Student: What is the target, and where does the binder sit?

Tutor: It is an IclR-type helix-turn-helix domain protein from Burkholderiales. The binder's two helices lie along the target's last long helix and reach a nearby loop. All structures and outcomes here are model predictions, and experiments might disagree.

Student: The target is MSEAKYTNDAQQRLLKVVMLLGEDVVTGLTTTQIAKEIGVPASYITRDMENLKTAGWAFQQEETGRWLLGAKAGALGVKVMASIDRAERKISEIRNRYTRNN

The starting binder, our first reference, is SRELRRAREEYAELLRLLGRLMMEAIGLANQLFQIADSGDESPEVRRRFQELARQFRDTARRARQAMRDAAEGGARVRRAERRALEELLRRQ

Backbone model:
């Protein structure tokens, strides 16, 4: 990985929006509320939400127009738990080496 | 409504707990793998490995339970939201 600065404001903002949606996964947020919390014009957030929707990280509730965290967030949580389960199996195997007395 | 507010607060607490437990379990696993990769099997390191492995197993179990609790908490929030909406519509 290069030591050069490889940050992009739009990419950083997208990740901040995902984290913001995680603070209220049930009620959701309007585009205006997201824009206010992030501190950018609503037009920027409109584009962000289209990208998140396409990627499955957000969806828009039809009745209210509010944006909610998408199914990808839950899928990520399940993947993390599966990885923890795999680590548990590997650690159990390694413990046998450390329980043998020499 | 008071019911909805409480359900949301409880759900948020469950999600925070789940996040903490998952990150703790990951950290413990990383430490355990580092010890295993070191090749150090001295009595001191063996005792540390066993202690950390026990902590990891307990933390992973608690994370699994927290995930189940969060699913139930989410369902409670959805029910509370439905009841609050029904009450609001009845007043109109």
């Amino acid at each position: 990985m290069s030591e050069a600065k490889y940050t992009n404001d739009a990419q950083q903002r997208l990740l901040k929006v995902v984290m913001l949606l995680g603070e209220d996964v049930v009620t959701g947020l309007t585009t205006t509320q997201i824009a206010k919390e992030i501190g950018v014009p609503a037009s920027y957030i409109t584009r962000d939400m289209e990208n998140l929707k396409t990627a499955g990280w957000a969806f828009q509730q039809e009745e209210t127009g509010r944006w909610l965290l998408g199914a990808k967030a839950g899928a990520l949580g399940v993947k993390v738990m599966a990885s923890i389960d795999r680590a548990e199996r590997k650690i159990s195997e390694i413990r046998n080496r450390y329980t043998r007395n020499n | 409504s008071r019911e909805l507010r409480r359900a949301r607060e409880e759900y948020a607490e469950l999600l925070r707990l789940l996040g903490r437990l998952m990150m703790e379990a990951i950290g413990l696993a990383n430490q355990l793998f580092q010890i295993a990769d070191s090749g150090d099997e001295s009595p001191e390191v063996r005792r540390r490995f066993q202690e950390l492995a026990r902590q990891f197993r307990d933390t992973a179990r608690r994370a699994r339970q927290a995930m189940r609790d969060a699913a139930e908490g989410g369902a409670r929030v959805r029910r509370a939201e439905r009841r609050a909406l029904e009450e609001l519509l009845r007043r109109q």

Binder A53 touches target R95, and binder V77 touches V26 in the target's loop. Is A53→D + V77→A an improvement?

Tutor: Yes, a predicted improvement, and it becomes the reference. D53 forms a salt bridge with R95, while A77 still reaches V26. The charge pairing plausibly helps, though the two mutations share the credit.

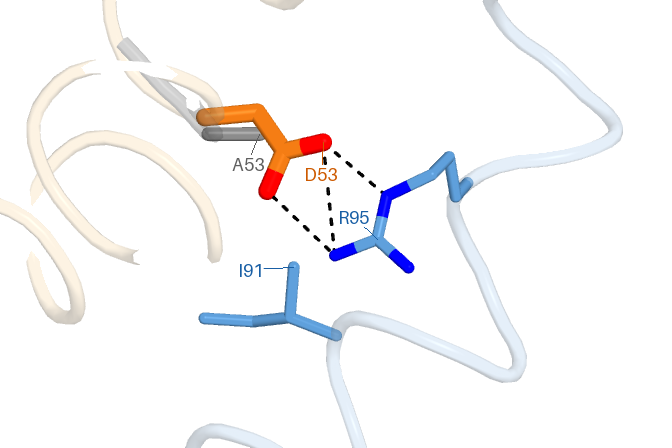
A53→D near target I91 and R95, with the old side chain gray, the new one orange and target residues blue. In every panel, a dashed line is a polar contact in that particular model; some don't hold up in repeat predictions, and the text doesn't count them.

Student: Would A77→M, at that contact with target V26, be expected to raise or lower binding?

Tutor: Lower it, most likely. Methionine still meets V26, but binder R8 loses its hydrogen bond to target T27, and binder E81 leaves V26. The longer side chain may push its neighbors off the loop.

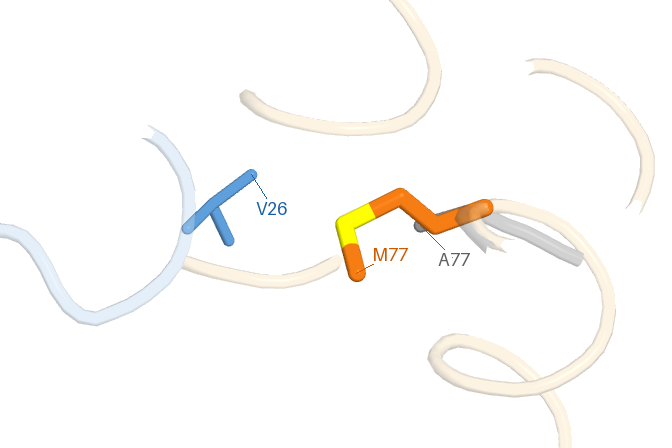
A77→M near target V26, with the old binder laid onto the new pose.

Student: Binder A63 rests against target M81. If we make A63→Q, do we lose predicted affinity?

Tutor: Yes, predicted affinity falls sharply. Glutamine keeps that contact and binder A60 gains one with target E88, but binder F56 loses target I84, and binder R64 loses both M81 and its salt bridge to target D85. The spot seems too tight for glutamine.

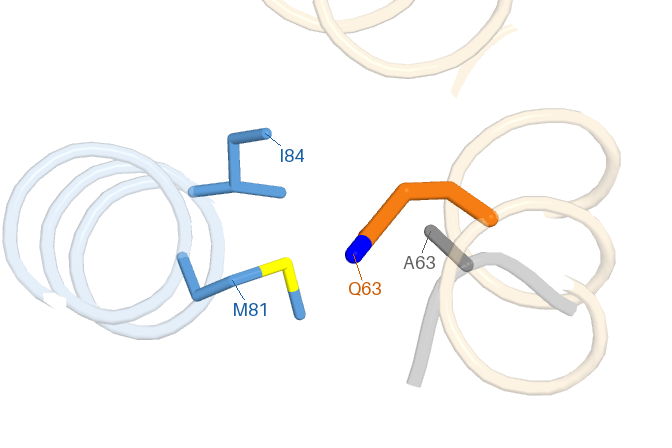
A63→Q beside target M81 and I84.

Student: Binder F49 lies against target I94 and Y98. Would F49→W make the binder better?

Tutor: Probably not; it looks unchanged. Tryptophan also reaches target I91 and R95, but binder I35 loses its backbone hydrogen bond to Y98, and binder F56 loses target A87. Gains and losses may cancel.

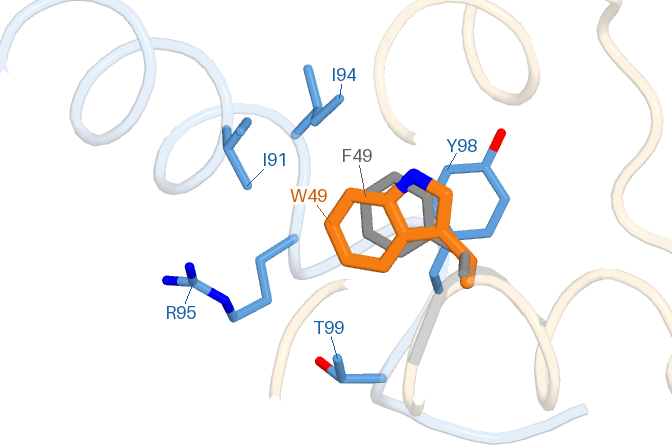
F49→W among target I91, I94, R95, Y98 and T99.

Student: Binder F33 covers target A87, K90 and I91, and A63 sits by target M81. Is F33→Y + A63→G an improvement?

Tutor: No, it is predicted to be a large step backward. Tyrosine keeps the same partners, but glycine hardly reaches M81, and the binder's R64 and R8 lose their links to M81 and T27 respectively. Glycine may leave a gap and loosen the helix, though the tyrosine could also be responsible.

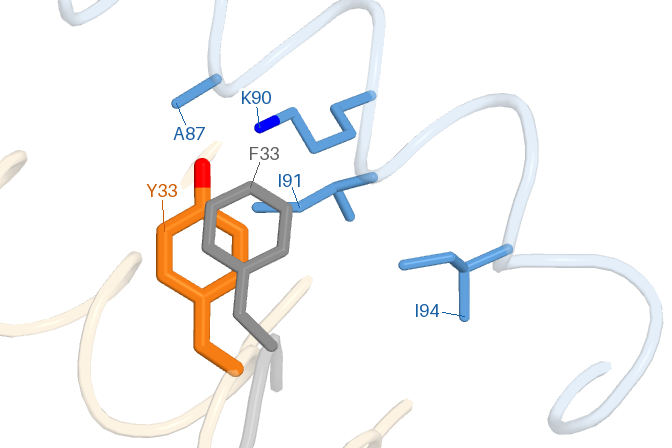
F33→Y beside target A87, K90, I91 and I94.

Student: Binder A60 only grazes target M81, I84 and E88. Is A60→M predicted to raise or lower binding?

Tutor: Lower it, most likely by a lot. Methionine settles against I84 and E88, but binder A25 and F56 both lose I84, and F56 also loses target A87. It probably wedges apart surfaces that already fit.

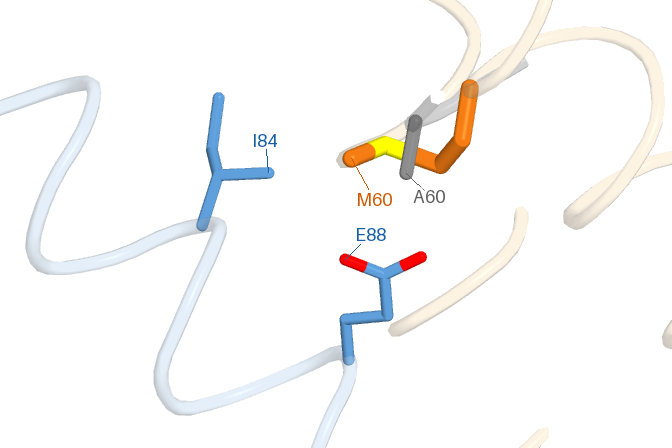
A60→M beside target I84 and E88.

Student: Binder L4 brushes target V26 and T27, and binder Y11 lies across target V25 and V26. With L4→N + Y11→E, are we expected to lose affinity?

Tutor: Yes, predicted affinity drops steeply. The variant has no reliable docked arrangement, so contacts cannot explain it. Putting a charge in place of a ring beside two valines is a plausible cause, but L4 changes too.

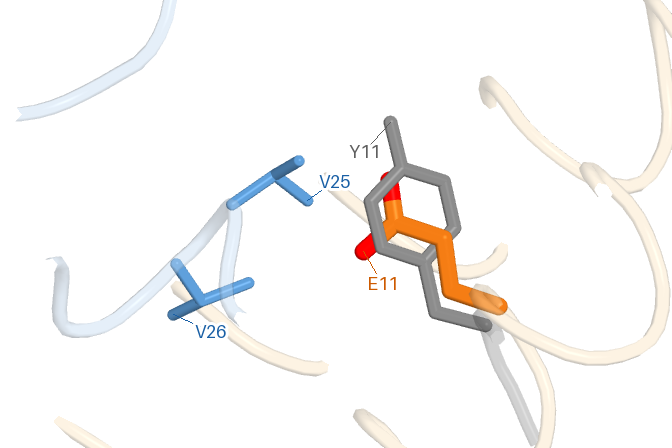
Y11→E near target V25 and V26, with the variant laid onto the earlier design's pose.

Student: Binder R46 hydrogen-bonds to the backbone of target R97 and R100 and touches Y98, while A63 meets target M81. Would R46→D + A63→W make the binder better?

Tutor: Probably not; it looks far worse. Aspartate keeps Y98 but neither hydrogen bond. Tryptophan extends to target I84, which binder M22 and A25 lose, and binder I35's bond to Y98 goes too. Both the missing hydrogen bonds and crowding could contribute.

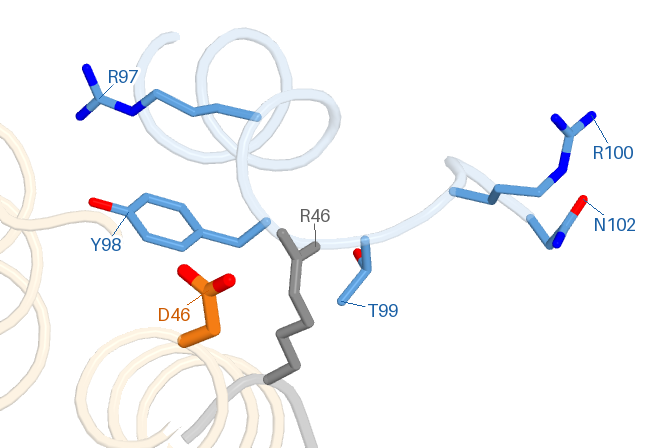
R46→D near target R97, Y98, T99, R100 and N102.

Student: E41, in the binder's loop, forms a salt bridge with target R97 and touches Y98. Is E41→V an improvement?

Tutor: No, it is predicted to be on par. Valine keeps Y98 and gives up the salt bridge, suggesting that this charge pair adds little.

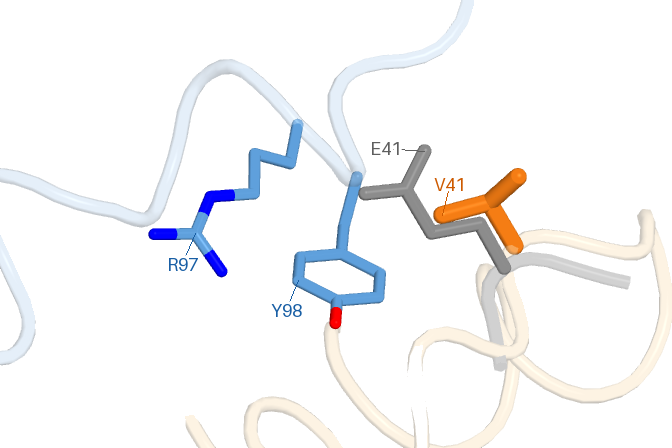
E41→V beside target R97 and Y98.

Student: Binder D53 pairs with target R95, and binder D58 has no consistent partner on the target. Would D53→E + D58→S be expected to raise or lower binding?

Tutor: Neither; it is predicted to leave binding unchanged. Glutamate preserves the salt bridge and also touches target I91, while serine makes no lasting contact. Either acid seems to suit R95.

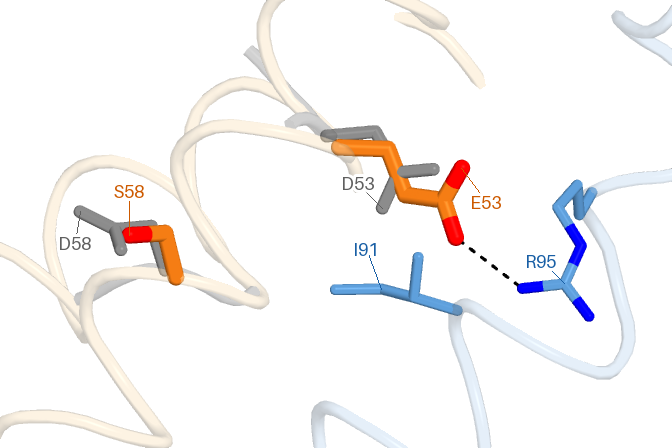
D53→E + D58→S, with target I91 and R95.

Student: Binder Y11 covers target V25 and V26, and binder A77 touches V26. If we make Y11→K + A77→V, do we lose modelled affinity?

Tutor: Yes, predicted affinity falls a long way. Valine keeps V26, but lysine only skims V25, and binder R64 loses target M81. I suspect the lost ring, although restoring the starting valine may cost something as well.

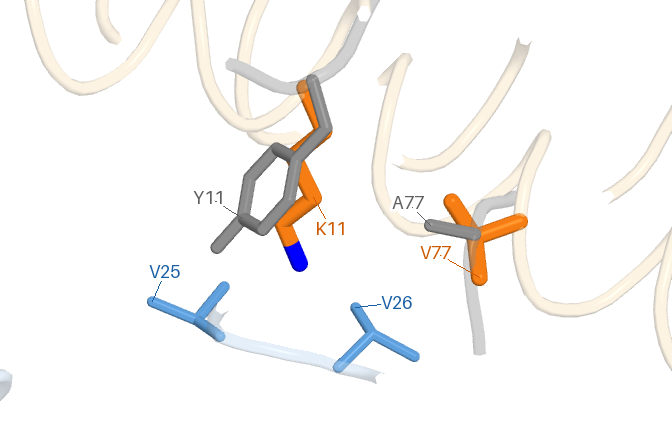
Y11→K + A77→V beside target V25 and V26.

Student: Binder E81 also touches target V26. Would E81→N make the binder better?

Tutor: Probably, yes, and this variant becomes the reference. Asparagine keeps V26, while binder R8 loses its hydrogen bond to target T27 and binder D53 fits less closely against target R95. Those contacts don't explain the gain; perhaps a neutral side chain is easier to place beside valine.

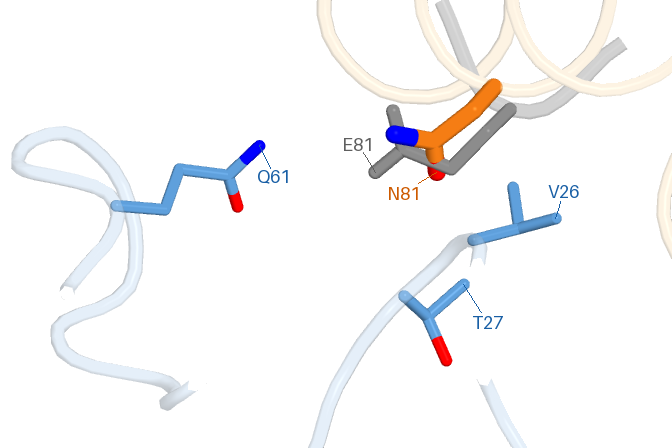
E81→N near target V26, T27 and Q61.

Student: Binder F49 still lies against target I94 and Y98. Is F49→R an improvement?

Tutor: No, it is a predicted step backward. Arginine keeps only Y98, binder I35 loses that tyrosine, and binder E41 loses its salt bridge to target R97. Since tryptophan is tolerated, this largely nonpolar patch seems to prefer a ring to a positive charge.

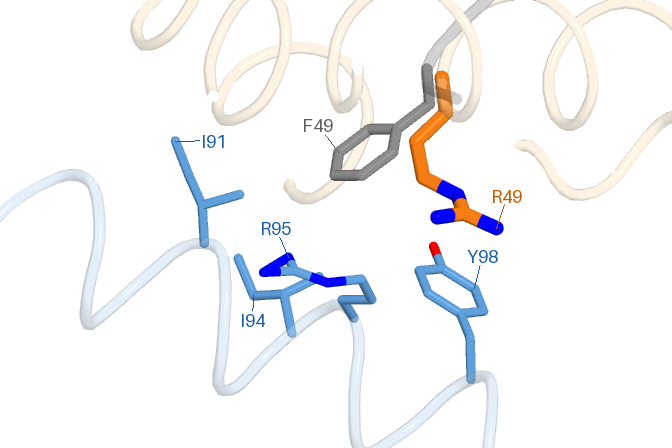
F49→R among target I91, I94, R95 and Y98.

Student: Binder A77 remains against target V26. Is A77→Q predicted to raise or lower binding?

Tutor: Lower it, most likely by a wide margin. Glutamine still touches V26 and binder L15 gains target V25, but binder R8 comes off target T27. As with methionine, length may be the trouble, here compounded by polarity.

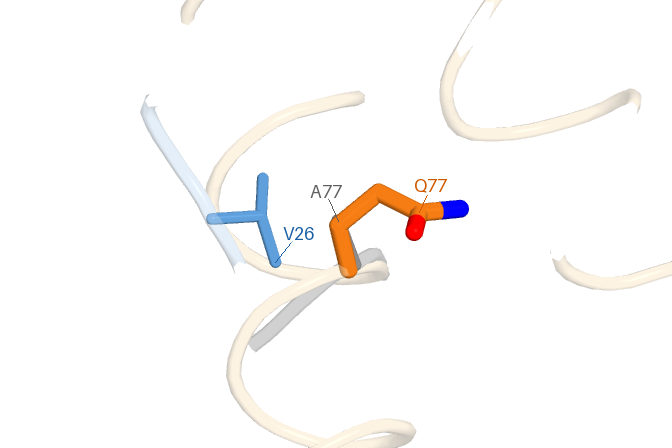
A77→Q beside target V26.

Student: Binder N81 touches target V26. If we make N81→Y, are we expected to lose affinity?

Tutor: No, predicted affinity is kept. Tyrosine adds contacts with target T27 and Q61, including a hydrogen bond to Q61, without a clear benefit. There seems to be room here, but the reference keeps asparagine.

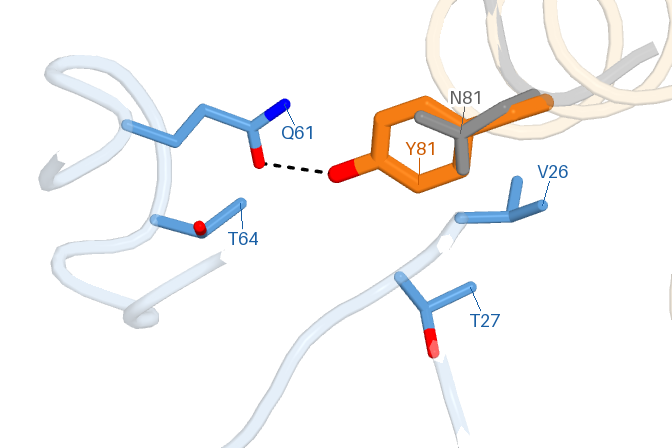
N81→Y near target V26, T27, Q61 and T64.

Student: Binder A29 is just within reach of target A87 and I91, and A63 rests on target M81. Would A29→M + A63→F make the binder better?

Tutor: Probably not; it looks worse. Methionine meets target I84 and A87, phenylalanine meets M81 and I84, and binder D53 closes in on target R95 again. However, binder M22 and I26 lose I84, and binder I35 loses its hydrogen bond to target Y98. The added bulk may simply displace existing contacts.

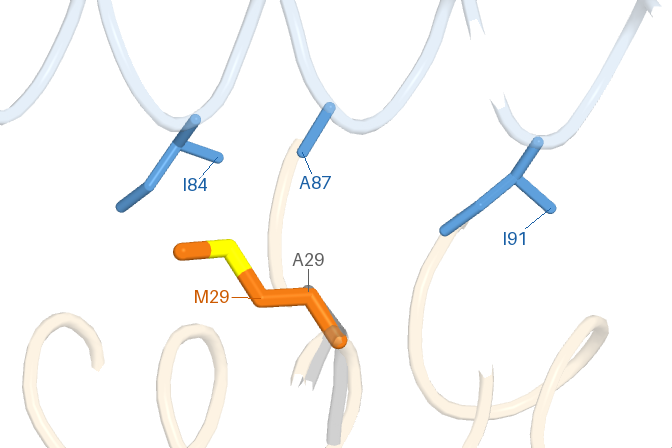
A29→M near target I84, A87 and I91.

Student: Which design is best overall?

Tutor: The one carrying A53→D + V77→A + E81→N, which is predicted to bind far better than the start, with a confidently modelled interface: SRELRRAREEYAELLRLLGRLMMEAIGLANQLFQIADSGDESPEVRRRFQELDRQFRDTARRARQAMRDAAEGGARARRANRRALEELLRRQ

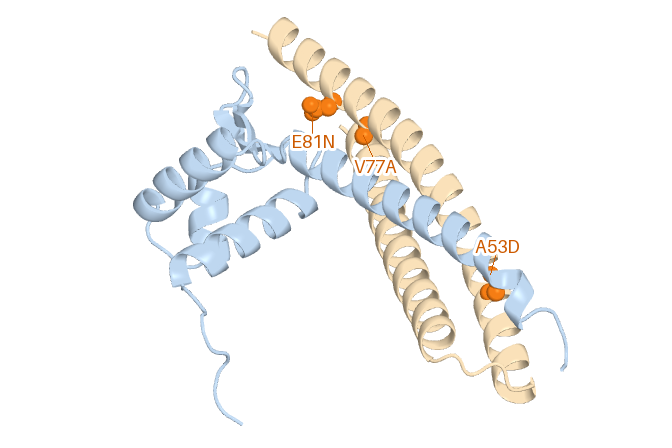
The whole final complex, with the target pale blue, the binder pale orange and side chains that differ from the start as orange spheres.

Student: So what does this target want from a binder?

Tutor: The predictions favor nonpolar cover along its helix, from M81 to Y98, supplied by binder M22, A25, I26, L32, F33, I35, A36, F49, F56 and M67. Many of these are never varied, but position 49 does best with an aromatic ring. Alongside them, the models favor an acid at binder 53 for target R95, and retain binder R64 for target D85 and E88 and binder R46 for the target's backbone.

At the target's V25 and V26, they favor binder Y11, a small alanine at 77 and a neutral residue at 81. They argue against replacing the alanines at binder 60 and 63, lengthening 77, or putting a charge at 11 or 49, although the evidence at 11 comes only from paired mutations. Extra contacts from a bigger side chain bring no predicted gain here, and often cost the neighbors theirs.